Researcher: What surface does this 66-residue minibinder cover on its target, a DUF1820 family protein from Pseudomonadota?

The target sequence is MPTKDKTFRVVFHSRGKIYELYAHHVTQADLWGFVEVGELIFGERTAVLVDPGEERLKSEFSGVKYTYVPLHTIIRIDEVEKVGTNKITSASDKGGNVTPFPTPMYPPAK

The starting binder is DKEFEKYPIVSQLIIKSFLKFWEKNRGDRKLVMAGFVYMVYLLALHLSEKDLKEIVDVIYKRVFLN

Predicted starting complex, target first:
């Protein structure tokens, strides 16, 4: 099949936020428990308005060839036909919507 | 490889990551068991109970009963 570069959308939790990133490279890492995400795709400037979240993400990942995402933080990964807008949003929906089951791995660091 | 293509991409990556870990650490049965337990935890976040049981059984037999 002539499919050249696959495009993936990776959605994951990090530090109270939900990241939605588009990338051409998503594979298992040699590091146990991580996914290697590379060749992040930030949109061309054809939009009239700049998305503040995408601008922040572009800055955050500036110079990053590969980022390693812990498997337990991944919400979903999809192969997509078109690149969308990278997003970072707060995961803090109030009212205990965040987890259906509390799982204290260890106490927070003091 | 092809036997897991019907599952979500994240689940396929979890399985591939564990199998690669197993191949590199075949002689260390305790370490491989710890990795297997972690794989099951990760898969449970994405799979139905039925699919989880099916995958866990296949991988357990391949890794520990082989």
């Amino acid at each position: 099949m002539p499919t050249k570069d696959k495009t993936f959308r990776v959605v994951f939790h990090s530090r109270g936020k939900i990241y939605e990133l588009y990338a051409h490279h998503v594979t298992q890492a040699d590091l146990w428990g991580f996914v290697e995400v590379g060749e992040l795709i930030f949109g061309e400037r054809t939009a009239v308005l700049v998305d503040p979240g995408e601008e922040r993400l572009k800055s955050e990942f500036s110079g990053v060839k590969y980022t390693y995402v812990p498997l337990h933080t991944i919400i979903r990964i999809d192969e997509v036909e078109k690149v969308g807008t990278n997003k970072i949003t707060s995961a803090s929906d109030k009212g205990g919507n965040v987890t259906p089951f509390p799982t204290p791995m260890y106490p927070p660091a003091k | 490889d092809k036997e897991f293509e019907k599952y979500p991409i994240v689940s396929q990556l979890i399985i591939k990551s564990f199998l690669k870990f197993w191949e590199k650490n075949r002689g260390d049965r305790k370490l491989v068991m710890a990795g297997f337990v972690y794989m099951v935890y990760l898969l449970a976040l994405h799979l139905s109970e039925k699919d989880l049981k099916e995958i866990v059984d296949v991988i357990y037999k391949r890794v520990f009963l082989n």

Modeller: It covers a largely hydrophobic patch of strands, a short helical stretch and a loop bearing an aspartate and a tryptophan. All structures and binding outcomes here are computed, not measured.

Researcher: Should I expect Lys16 to Leu, Phe21 to Tyr and Tyr38 to Phe in the binder to boost binding?

Modeller: No, expect little change. Both rings still rest against target Trp32, and position 16 still only grazes target Gln28. The start remains the working design.

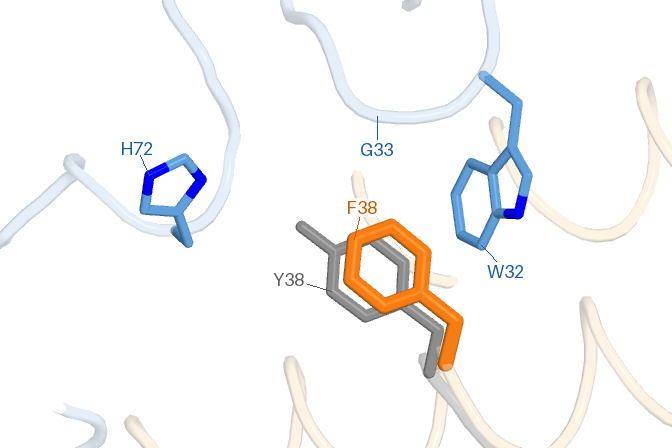
Tyr38 to Phe near target Trp32, Gly33 and His72, with the old side chain gray, the new orange and target residues blue. The close-ups each come from a single predicted structure, whose polar contacts are dashed; the description keeps to bonds found in a majority of the models.

Researcher: Describe the effect of Lys20 to Tyr with Ala34 to Gly.

Modeller: Predicted affinity rises, and both substitutions are kept. A salt bridge to target Asp30 gives way to a tyrosine that hydrogen-bonds to it and lies against both it and Gln28. Position 34 makes no lasting target contact, but neither substitution can be credited separately.

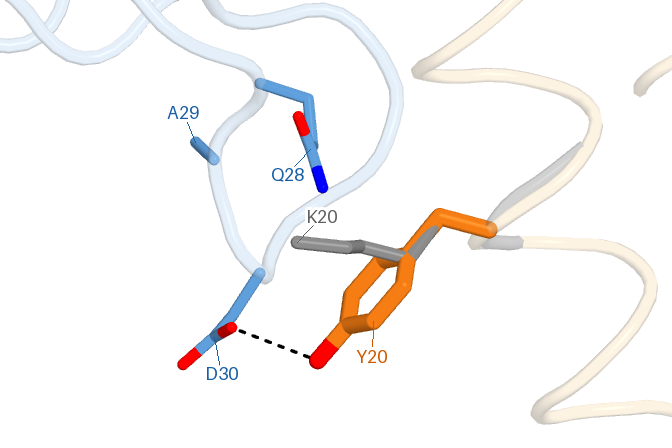
Lys20 to Tyr beside target Gln28, Ala29 and Asp30.

Researcher: Can I order Leu13 to Trp, Ser17 to Arg and Tyr20 to His without risking binding?

Modeller: No, predicted binding drops sharply, with no reliable pose. Leu13 sits against target Thr27 and Val35, and Ser17 against target Trp32, so bulkier replacements may not fit.

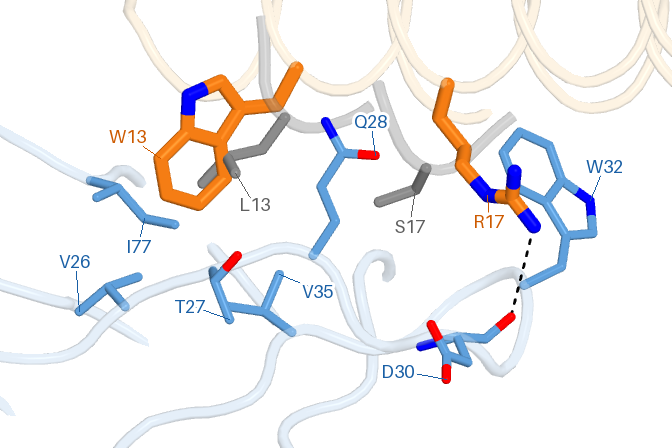
Leu13 to Trp and Ser17 to Arg near target Thr27, Trp32 and Val35.

Researcher: Should Lys16 to Glu with Ser17 to Tyr strengthen binding?

Modeller: No, expect a steep decline. This mutant cannot be placed with confidence. Tyrosine might crowd target Trp32, while glutamate reverses the charge beside target Gln28.

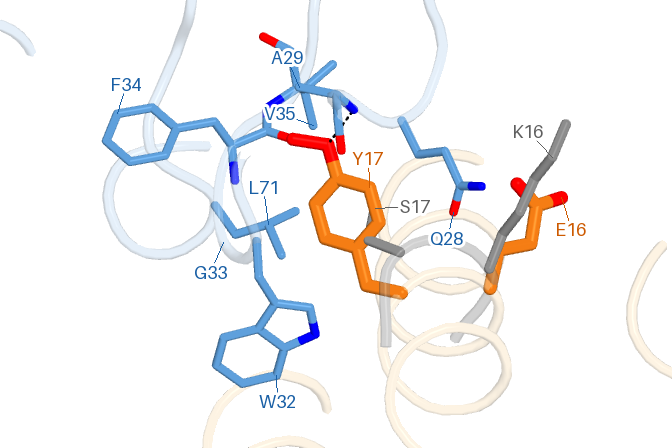
Lys16 to Glu and Ser17 to Tyr near target Gln28 and Trp32.

Researcher: What follows from Leu13 to Met, Ile14 to Ala and Tyr38 to Thr?

Modeller: Predicted affinity falls heavily, although Met13 reaches additional target residues and Ala14 still meets target Leu71. Position 38 loses its ring against target Trp32 and its hydrogen bond to target Thr103, while binder Tyr20 loses its bond to target Asp30. These losses may outweigh the gains.

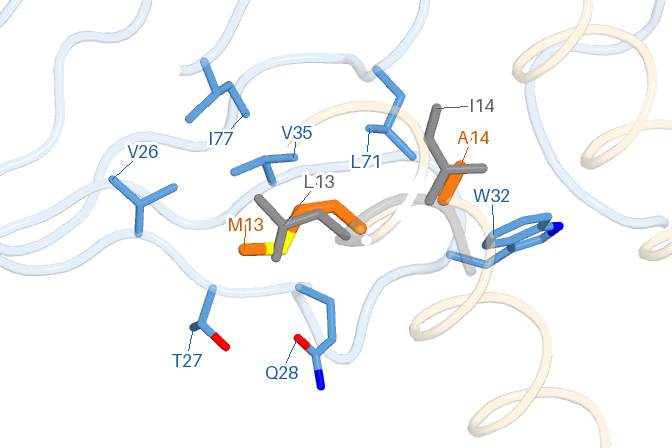
Leu13 to Met and Ile14 to Ala near target Thr27, Val35 and Leu71.

Researcher: Can I safely order Met39 to Phe with His46 to Trp?

Modeller: No, a large loss of binding is predicted, and the pose is uncertain. Met39 adjoins target Trp32 and His46 skims target Ile74 and Ile75, so either site may lack room for a bulky ring.

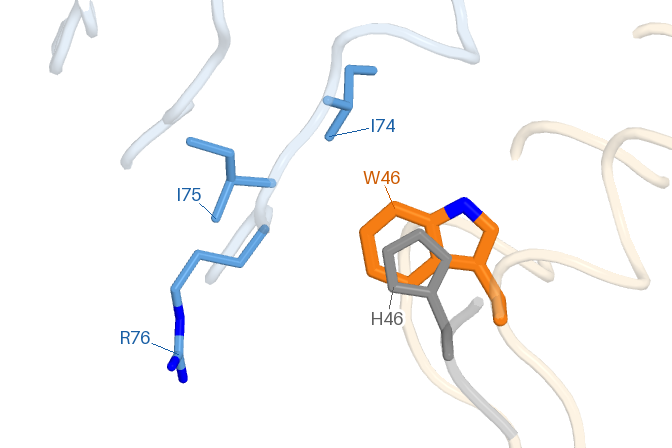
His46 to Trp beside target Ile74, Ile75 and Arg76.

Researcher: Should I expect a boost from Phe18 to Tyr?

Modeller: No, expect similar binding. Either ring leans on target Trp32, and the hydroxyl apparently adds little. Phe18 stays.

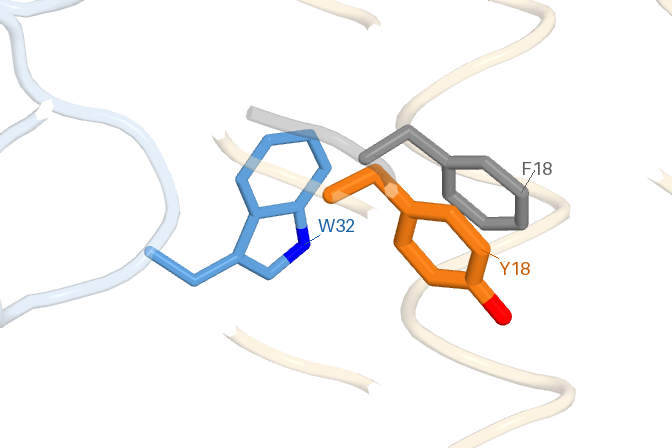
Phe18 to Tyr beside target Trp32.

Researcher: Describe the change from Asp28 to Glu with Leu31 to Pro in the binder.

Modeller: Predicted affinity holds steady, and neither is kept. Loop position 28 has no stable target contact either way, and Leu31, in the second helix, gives up only a glancing touch on target Pro108.

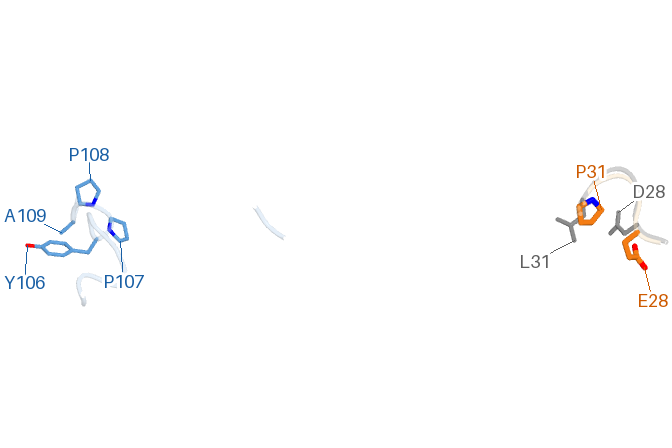
Asp28 to Glu and Leu31 to Pro, with target Pro107 and Pro108.

Researcher: Can I order Leu13 to Tyr, Tyr20 to Asn and Tyr38 to His without losing binding?

Modeller: No, expect much weaker binding, with no dependable pose. A ring at 13 may crowd target Thr27 and Val35, but this mutant also replaces the tyrosines touching target Asp30 and Trp32.

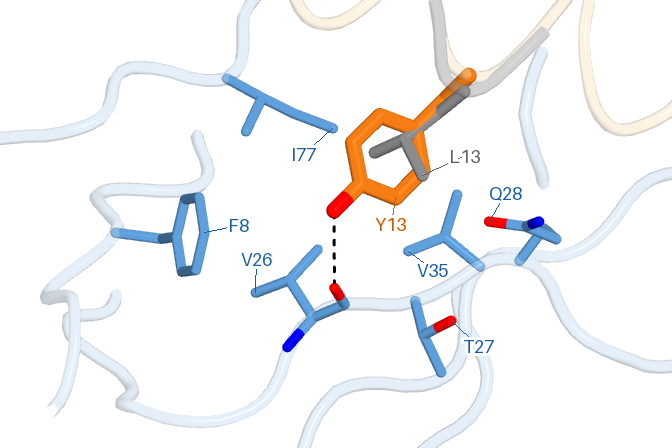
Leu13 to Tyr near target Phe8, Thr27 and Val35.

Researcher: Should Ile14 to Thr improve binding?

Modeller: Yes, a boost is predicted, and Thr14 joins the working design. It still touches target Leu71, while binder His46 gains a hydrogen bond to the backbone of target Ile74 and binder Tyr20 leaves target Gln28. A smaller branched side chain may let the helices settle better.

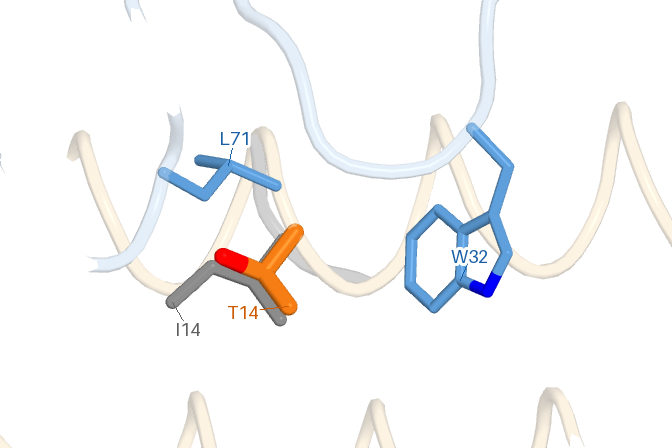
Ile14 to Thr near target Trp32 and Leu71.

Researcher: How does Ala44 to Ser affect affinity?

Modeller: Predicted affinity stays about level. Neither residue at this second-helix position engages the target consistently, and the working design is unchanged.

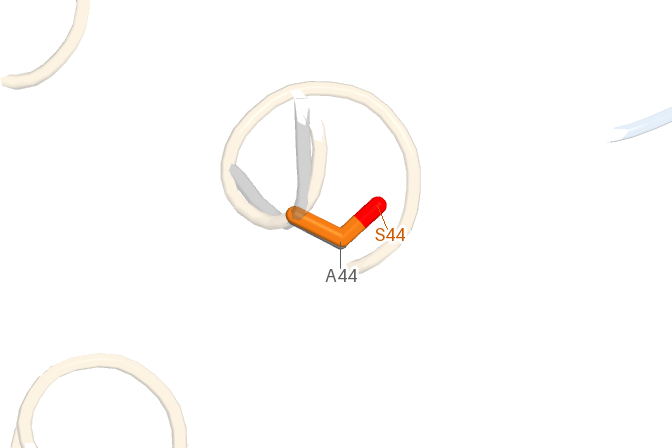
Ala44 to Ser, with no target residue close enough to draw.

Researcher: Is a mutant combining Tyr20 to Lys, Ala44 to Ser and Val56 to Ser safe to order?

Modeller: Yes, binding is predicted to improve, and all three carry forward. Lys20 restores the salt bridge to target Asp30, and the pose shifts. Neither Ser44 nor third-helix Ser56 holds a target contact. The charge pair may help, but the opposite swap also accompanies a gain, so the cause is unresolved.

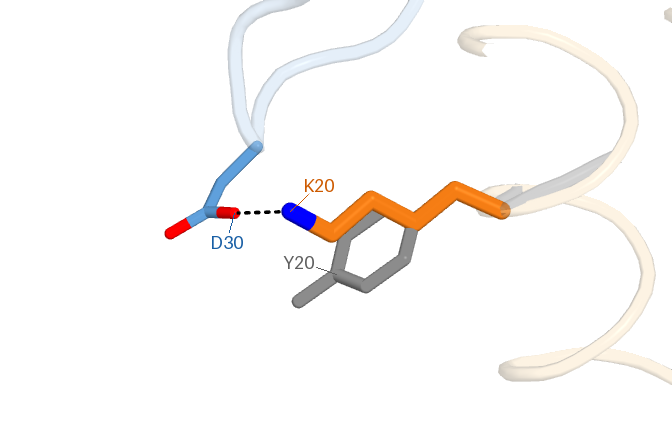
Tyr20 to Lys beside target Asp30.

Researcher: Should I expect tighter binding from Ser17 to Asp with Tyr41 to Met?

Modeller: No, expect a decline. Asp17 adds hydrogen bonds to target Trp32 and the Gly33 backbone, and Met41 reaches target Phe101. However, binder Phe18 and Met39 lose target Trp32, and Thr14 loses target Leu71. Lost packing and a partly buried charge may cost more than the bonds return.

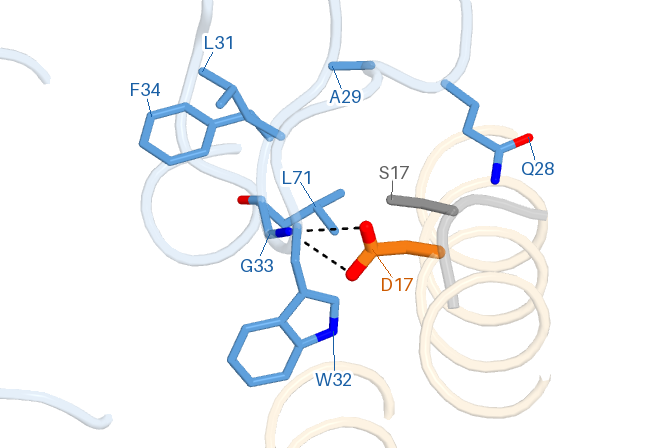
Ser17 to Asp near target Trp32, Gly33 and Leu71.

Researcher: Describe the result of Val37 to Arg with Tyr41 to Ser.

Modeller: Computed affinity hardly moves, so neither is adopted. Arg37 only brushes target Pro107 and Pro108, as Ser41 does target Thr99. Binder Leu42 slips off target Trp32 without evident cost.

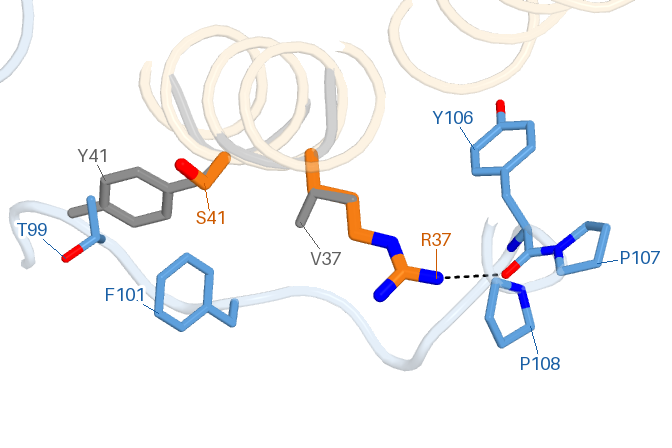
Val37 to Arg and Tyr41 to Ser near target Thr99, Pro107 and Pro108.

Researcher: Can I order Phe21 to Lys without worry?

Modeller: No, modelled binding drops steeply. Lysine still reaches target Trp32, but binder Met39 and Leu42 both lose it. The phenyl ring probably organizes a hydrophobic cluster that a flexible, charged chain cannot sustain.

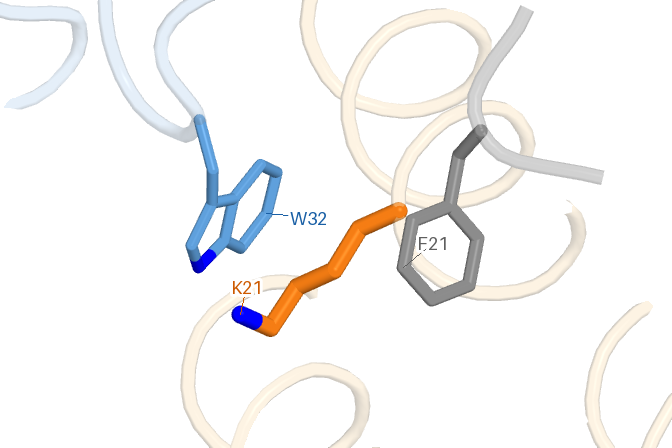
Phe21 to Lys beside target Trp32.

Researcher: Should Ile9 to Met with Val10 to Met boost binding?

Modeller: No, expect a large decline. Position 9 trades target Asp78 and Glu79 for Val26, position 10 adds target Arg76, and binder Leu42 loses target Trp32. Compact branched side chains may fit these strands better than flexible methionines.

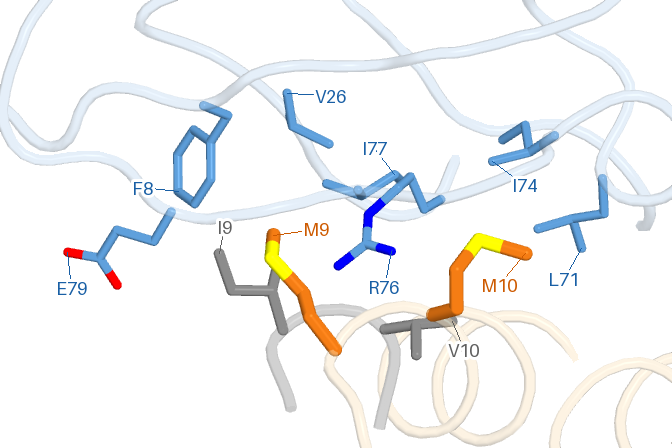
Ile9 to Met and Val10 to Met near target Phe8, Ile74 and Ile77.

Researcher: Which design comes out best overall?

Modeller: The one carrying Thr14, Gly34, Ser44 and Ser56, with its original Lys20, is predicted to bind far better than the start. Its sequence is DKEFEKYPIVSQLTIKSFLKFWEKNRGDRKLVMGGFVYMVYLLSLHLSEKDLKEISDVIYKRVFLN

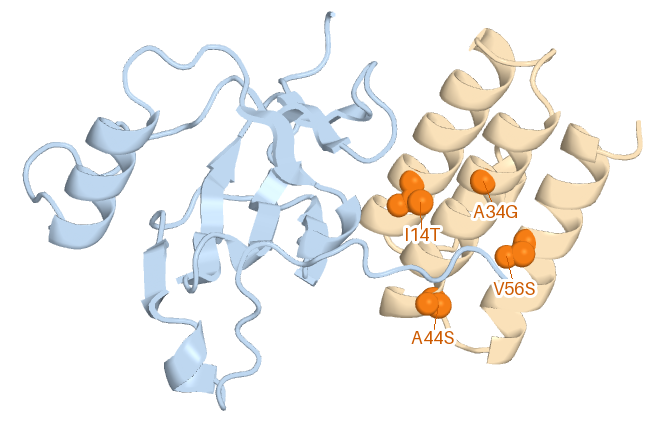
The final complex, with the target pale blue, the binder pale orange and side chains that differ from the start as orange spheres.

Researcher: What does this target want from a binder?

Modeller: The predictions favor a hydrophobic cradle for target Trp32, formed by binder Phe18, Phe21, Tyr38, Met39 and Leu42, with small Ser17 alongside. Phenylalanine and tyrosine both appear acceptable at 18, 21 and 38.

Along the first helix, they favor aliphatic Ile9, Val10 and Leu13 against the target's strands, and threonine over isoleucine at 14, against target Leu71. Polar contacts complete the site: Lys20 or Tyr20 engages target Asp30, and His46 bonds to the backbone of target Ile74.

They argue most directly against lysine at 21. With less certainty, because these substitutions come in groups, they disfavor bulk or charge at 17, large rings at 13, 39 or 46, threonine or histidine at 38, and methionines at 9 and 10. Extra contacts seem a poor trade when they loosen the cradle around target Trp32.